Q: The target is a DUF6174 domain-containing protein from Armatimonas sp.

Target sequence: MMERTTIIQKCGRLRSCLALVVFSCLAGCGGSAMEADVLQPRVLMATFPQQLALARTHWVAKGLHSYKFTVQVRCFCLEENTRPVTITVREGITDAPMRLSAFATIERVFETLEAANTSKANVLEVNFTADGWPSTSSVDPRADTSDDEYNLTISEVRPL

Starting minibinder: QNLYLLESGYSRRRDANGEPVEYLALILYDATAGRIIYINPSVKSFERGMRAIREFLKENDLEDDEVYTVNFDDGTSVEMTVNVMRVLVESHFQ

A model of the two together, with the target as the first chain:
């Protein structure tokens, strides 16, 4: 069939193309509006390892070793285990319940997502805030099973 | 340089034909234009698009405040200034 190409079309100058698209930015800003980093070099081929490495860099730059965050896991599991849980991390030591050990710190969440990519999970979706922590993610490890897929939401990341 | 990363995203899932496809999402704030820029093509379309933008910038003597619609070959479209184009190309190819 016809091969599609990238097409670049003049729209005008800055004041000529109107349409303030009044969407979404607010939901993604994680609480530090406009503290977002200037776009760093090598947001490259946009592969998962590269995006994860960038997100880790942003998180490390925050320098938080004692913090709280709220985790919600949705899975094919007991409904009581799908409720949000606020986790406290003090100098790297987490109070997460054992069933949330894979998400017990922001650092552990990065490791869990990295492992999903390395094991070539059937579905891997992740969104990273400007501070680097993953706000939402979905992992379906294997196409032929549905009992180990999950959706993770992280919110309310804050220092102690 | 007044272009900020607000959020990034990655998705790998199967399309309607069962083929794995990778997508990226970038939410950027262009402080000079006062605009949010949302870029959500497939990774492959993004890579081809960055090469196309680079060639476009080389072939034309453009002013930074000119605005263009970039239509990626997977059907996604993004409005951006020439300044944003230069920043994205520099970030991608460096």
């Amino acid at each position: 069939m016809m091969e599609r190409t990238t097409i670049i079309q003049k729209c005008g100058r800055l004041r000529s193309c109107l349409a303030l698209v009044v969407f979404s930015c607010l939901a993604g800003c994680g609480g530090s509006a406009m503290e977002a980093d200037v776009l760093q070099p090598r947001v490259l081929m946009a592969t998962f390892p590269q995006q994860l490495a960038l997100a880790r860099t942003h998180w490390v730059a925050k320098g938080l070793h004692s913090y709280k965050f709220t985790v919600q896991v949705r899975c094919f599991c007991l409904e009581e285990n799908t409720r949000p849980v606020t986790i406290t991390v003090r100098e790297g030591i987490t109070d997460a319940p054992m069933r949330l050990s894979a998400f017990a710190t922001i650092e552990r969440v990065f490791e869990t997502l990295e492992a999903a990519n390395t094991s070539k999970a059937n579905v891997l979706e992740v969104n990273f805030t400007a501070d680097g922590w993953p706000s939402t993610s979905s992992v379906d490890p294997r196409a032929d099973t549905s009992d180990d897929e999950y959706n993770l939401t992280i919110s309310e990341v804050r220092p102690l | 340089q007044n272009l900020y990363l607000l959020e990034s995203g990655y998705s790998r899932r199967r399309d309607a034909n069962g083929e794995p496809v990778e997508y990226l999402a970038l939410i950027l704030y262009d402080a000079t234009a006062g605009r949010i820029i949302y870029i959500n093509p497939s990774v492959k379309s993004f890579e081809r698009g960055m090469r196309a933008i680079r060639e476009f910038l080389k072939e034309n003597d453009l002013e930074d405040d000119e605005v263009y619609t970039v239509n990626f070959d997977d059907g996604t479209s993004v409005e951006m200034t020439v300044n944003v184009m230069r920043v994205l190309v520099e970030s991608h190819f460096q």

A: All structures and outcomes here are predicted rather than measured, so real binding may differ.

Q: The first trial makes Y4F, Y68F and Q94D. Binder Tyr4 rests on target Ala36 and Val38, Tyr68 covers target Ile8 through Lys10, and Gln94's backbone hydrogen-bonds to target Arg42. Should this variant bind worse than the start?

A: Yes, it is predicted to bind far worse, with no reliable placement on the target. Losing the tyrosine hydroxyls or adding a negative charge could be responsible. The start remains the running best.

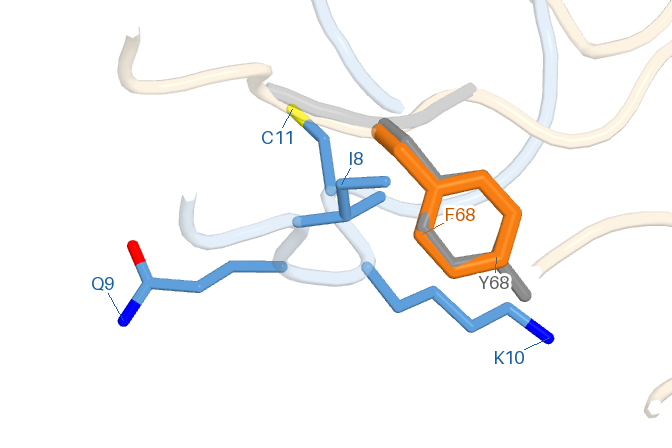
Y68F overlaid on the earlier pose near target Ile8 through Cys11, with the old side chain gray, the new one orange and target residues blue. Only one of the repeated predictions is pictured each time, with dashes for its possible hydrogen bonds; only those that persist from model to model count as bonds in the text.

Q: Binder Ile53 grazes target Ile8, while Ser91 touches target Leu39 and hydrogen-bonds to the backbone of Gln40 and Arg42. Does binding get worse or better with I53Y and S91V?

A: Far worse, the prediction says, and the binding arrangement becomes uncertain. Valine lacks serine's hydroxyl, and tyrosine may crowd the binder's first helix. Neither is kept.

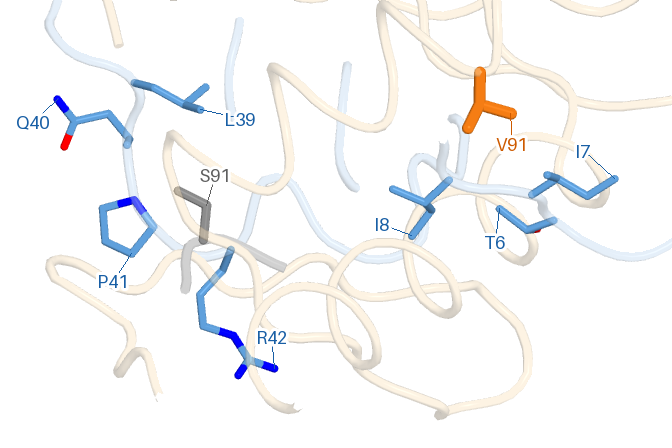
S91V overlaid on the earlier pose, with target Thr6 through Ile8 and Leu39 through Arg42.

Q: Binder Ile36 has no consistent target contact, and Asp73, in a loop, lies against target Arg4 and Thr5. Could I36M and D73P cost some grip?

A: No, the modelled grip stays about as before, so the start is retained. Met36 finds no steady partner, and Pro73 keeps only target Arg4, suggesting that the Thr5 contact matters little.

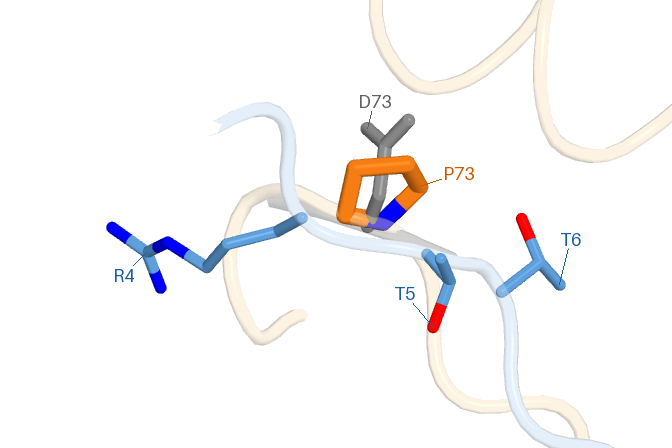
D73P beside target Arg4, Thr5 and Thr6.

Q: I36G shrinks that same binder position, and G49D replaces a helix glycine that brushes target Thr6. Should the pair bind worse than the running best?

A: No, about the same is expected, and neither carries forward. Asp49 hydrogen-bonds to target Thr6 and binder Val70 meets target Ile8, while binder Asp73 loses target Thr5. An exposed hydrogen bond may gain little over bonding with water.

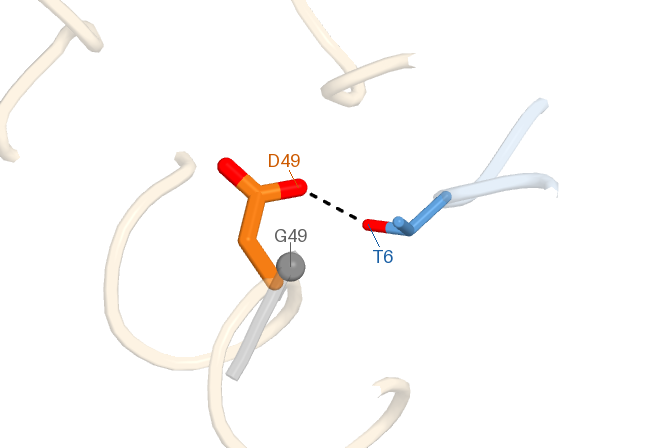
G49D beside target Thr6.

Q: Binder Leu24 touches target Ala46, and binder Ala52 touches target Thr6. Is binding worse or better with L24T and A52V?

A: Most likely neither, by the prediction, so the start stays. Thr24 trades the nonpolar contact for a hydrogen bond to target Gln51, perhaps an even exchange, and Val52 still meets target Thr6.

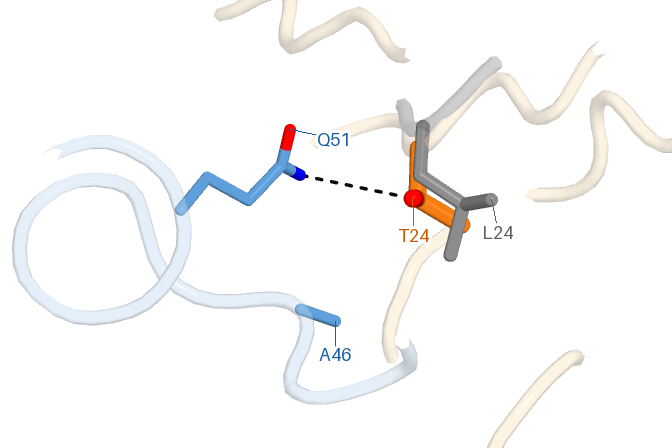
L24T with target Ala46 and Gln51.

Q: Binder Tyr10 nestles against target Thr47, Phe48 and Leu124 and pairs backbones with Val126. Binder Arg13 forms a salt bridge with target Glu125, and Asp74 skims target Arg4. Could Y10R, R13Y and D74E loosen the grip?

A: Yes, the predicted grip loosens sharply, leaving no dependable pose, and the variant is dropped. Putting a charge against a largely hydrophobic patch while removing a salt bridge is a plausible cause.

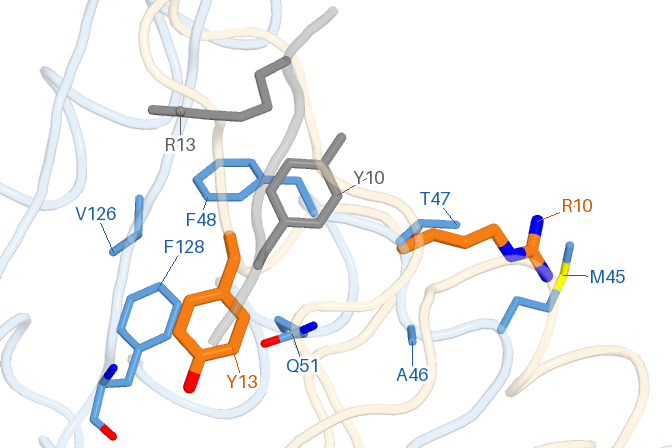
Y10R and R13Y overlaid on the earlier pose, with target residues including Thr47, Phe48 and Val126.

Q: Y10M and R13H replace the same ring and salt-bridging arginine. Should this variant bind worse than the running best?

A: Yes, far worse in the model, which cannot settle on a complex, so both are discarded. Methionine is nonpolar but may not fill the ring's space, and the shorter, mostly neutral histidine probably cannot hold target Glu125.

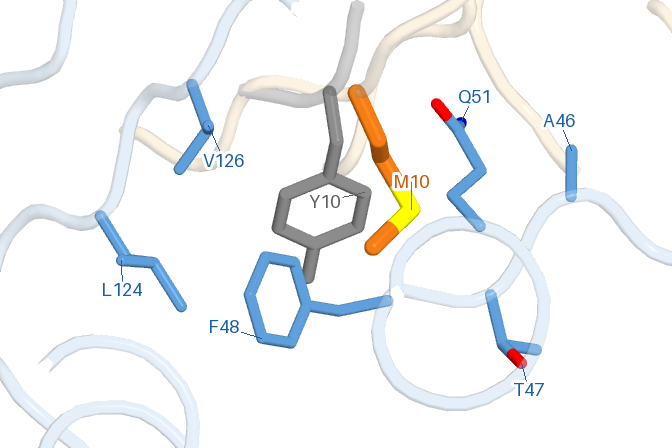
Y10M overlaid on the earlier pose near target Thr47, Phe48, Leu124 and Val126.

Q: Binder Glu7 only brushes target Asn127, Phe128 and Ser135, and binder Leu24 sits against target Ala46. Do E7Q and L24I make binding worse or better?

A: Better, according to the prediction, and this becomes the running best. Gln7 lies against target Asn127 and hydrogen-bonds to it, while Ile24 keeps target Ala46. An amide that both donates and accepts hydrogen bonds may suit asparagine, though neither mutation is tested alone.

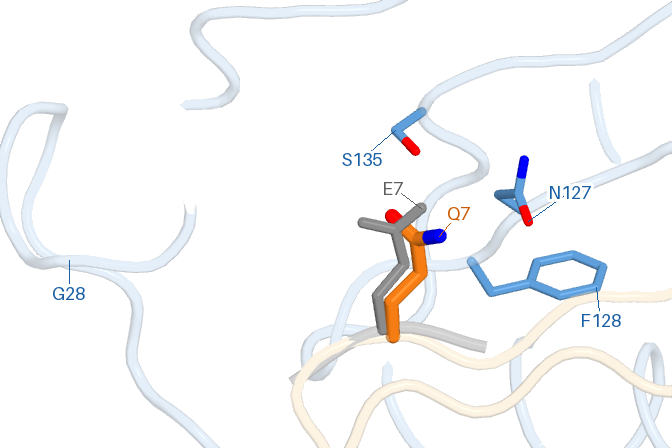
E7Q with target Asn127, Phe128 and Ser135.

Q: Binder Ile53 grazes target Ile8, Glu63 forms a salt bridge with target Arg13, and His92 hydrogen-bonds to target Leu44's backbone. Could I53M, E63W and H92D cost some grip?

A: Yes, the computed grip is much weaker, with no trustworthy placement, and none is kept. Tryptophan cannot form the salt bridge, and aspartate cannot donate a hydrogen bond as histidine can, so either might contribute.

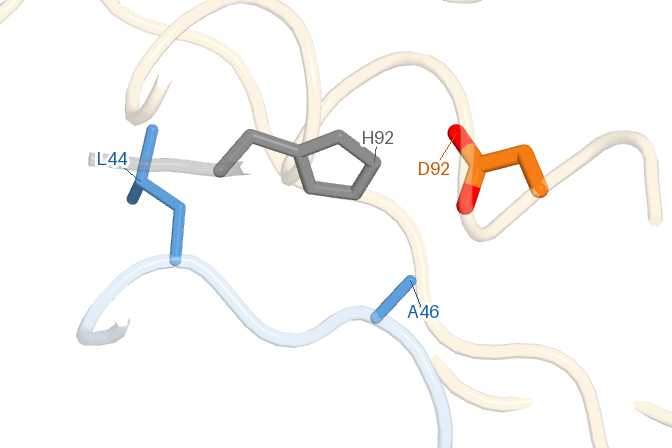
H92D overlaid on the earlier pose near target Leu44 and Ala46.

Q: Binder Gln7 bonds to target Asn127, Arg35 has no steady target partner, and Leu88 leans on target Leu44. Should Q7L, R35K and L88K bind worse than the running best?

A: Yes, far worse is expected, and the pose is unresolved. Leucine gives up the amide's hydrogen bond, and Lys88 brings charge to a hydrophobic contact, both plausible costs. The running best stands.

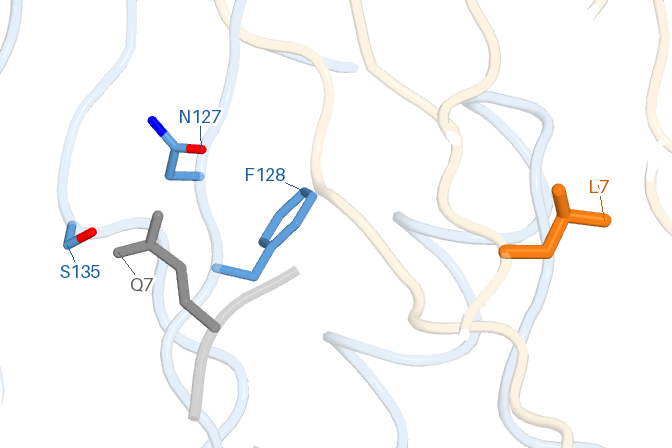
Q7L overlaid on the earlier pose near target Asn127, Phe128 and Ser135.

Q: Binder Gly9 hydrogen-bonds through its backbone to target Gln51, and Ile36 has no regular partner. Is binding worse or better with G9N and I36V?

A: Worse, by the prediction, so both are dropped. Asn9 keeps that bond and adds one to target Val126's backbone, Val36 meets target Phe23, and binder Ser8 bonds to target Gln51. However, binder Tyr10 and Glu66 lose their packing with target Thr47 and Lys10, respectively. A side chain at position 9 may unsettle the neighboring ring.

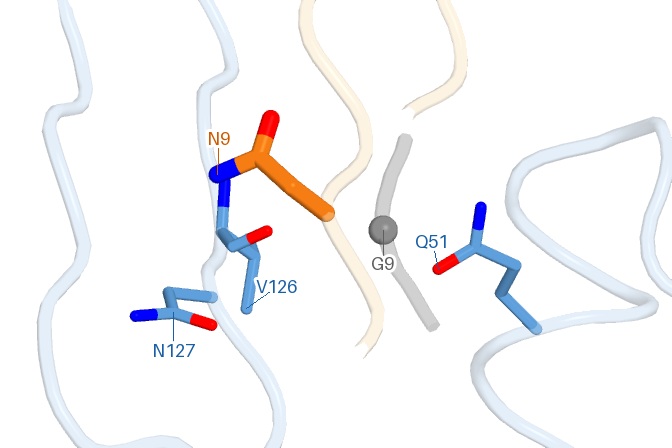
G9N with target Gln51, Val126 and Asn127.

Q: Binder Arg13 touches target Val123 and bridges to Glu125, while binder Phe56 rests on target Ile8. Could R13G and F56I weaken the grip?

A: Yes, the modelled grip falls steeply, no convincing complex forms, and neither is kept. Glycine removes the salt bridge and may destabilize the strand, while isoleucine may not reach as far as the ring.

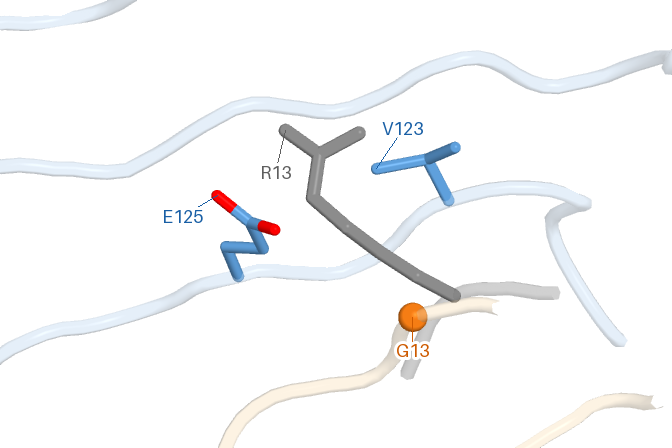
R13G overlaid on the earlier pose near target Val123 and Glu125.

Q: Binder Val67 pairs backbones with target Cys11 and Gly12 and contacts Cys11 through Leu14. Binder Glu79 also touches target Cys11. Should V67P and E79F bind worse than the running best?

A: No, predicted binding is about the same, and the running best is unchanged. Pro67 keeps only target Cys11, which Phe79 also touches. Binder Ala33 and Asp65 lose target Leu14, and Glu66 loses packing with target Lys10. The contacts do not explain why these losses are tolerated.

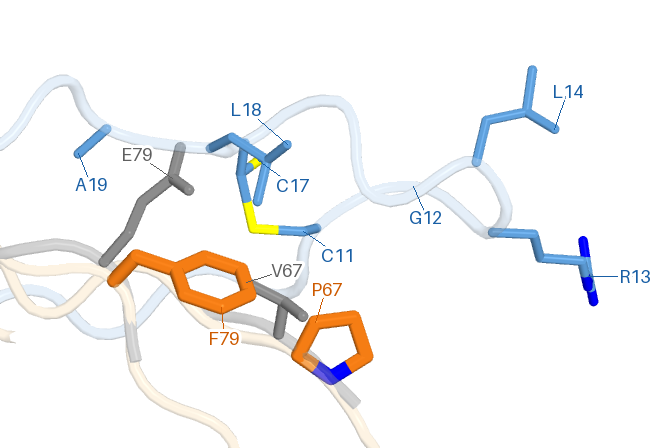
V67P and E79F with target residues including Cys11 through Leu14.

Q: Binder Thr69 pairs backbones with target Gln9, and Val70 only skims target Thr6 through Ile8. Does binding get worse or better with T69R and V70I?

A: Better, the model suggests, and both join the running best. Arg69 keeps the backbone pairing and Ile70 settles against target Ile8, although binder Ser91 loses target Leu44. The extra methyl group may improve hydrophobic packing, but arginine could contribute too.

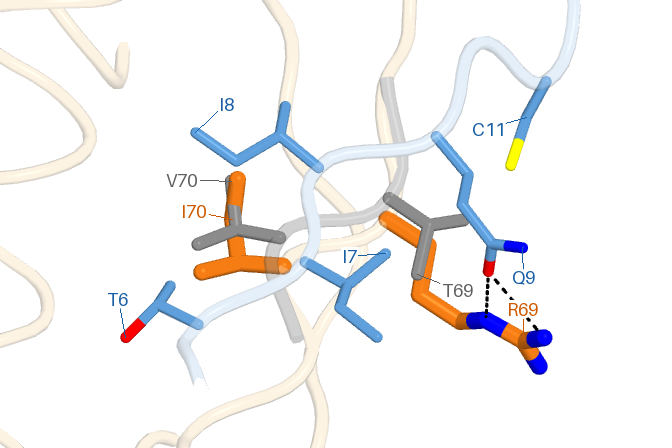
T69R and V70I with target residues including Ile8, Gln9 and Cys11.

Q: Binder Ser11 and Arg14 hydrogen-bond to target Glu125 and Asn122, respectively. Binder Asn71 pairs backbones with target Ile7, and its side chain bonds to target Ile7 and Gln9. Could S11R, R14P and N71T cost some grip?

A: No, the predicted grip tightens, and all three are kept. Arg11 lies along target Glu125 and hydrogen-bonds to Asn127, Pro14 touches target Asn122, and Thr71 retains only the backbone pairing. Binder Phe46 and His92 gain target Met45, while binder Leu6, Val43 and Ser91 lose target Ala130, Ala46 and Gln40, respectively. Arginine's reach and charge near the glutamate may help, but its share cannot be separated.

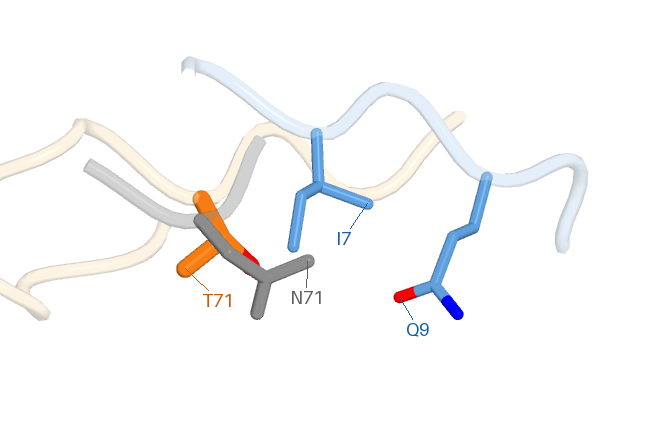
N71T with target Ile7 and Gln9.

Q: Which design is best overall?

A: The one carrying E7Q, S11R, R14P, L24I, T69R, V70I and N71T, which is predicted to bind far better than the start.

Its sequence: QNLYLLQSGYRRRPDANGEPVEYIALILYDATAGRIIYINPSVKSFERGMRAIREFLKENDLEDDEVYRITFDDGTSVEMTVNVMRVLVESHFQ

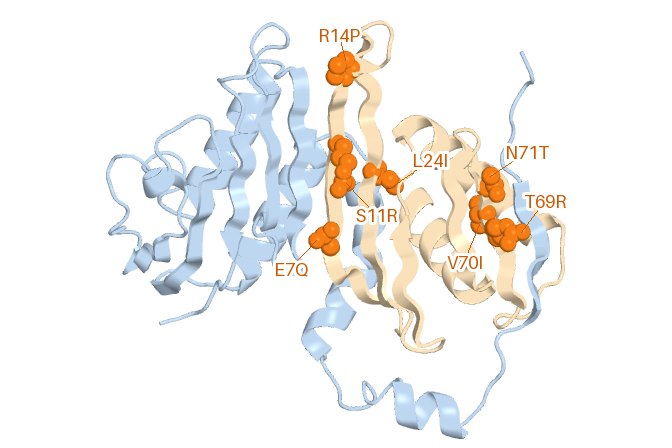
The whole final complex, with the target pale blue, the binder pale orange and side chains that differ from the start as orange spheres.

Q: What does this target want from a binder?

A: The predictions favor two binder strands that pair backbones with the target, though side-chain preferences are inferred from combined mutations. Along target Asn122 to Phe128, they favor an amide at binder position 7, glycine at 9, tyrosine at 10 against the hydrophobic patch, and arginines at 11 to 13 reaching target Asn127, Asn117 and Glu125.

Along target Ile7 to Leu14, they favor binder Phe56, Tyr68 and Ile70 as hydrophobic cover for target Ile8, with acidic binder residues 63, 65 and 66 facing target Lys10 and Arg13. Binder positions 24, 36 and 73 appear more forgiving.

They disfavor variants that replace binder Tyr10, Arg13 or Glu63, add charge at 88 or 92, or remove the hydroxyl at 91. Extra hydrogen bonds alone do not ensure better predicted binding, particularly when existing packing is lost.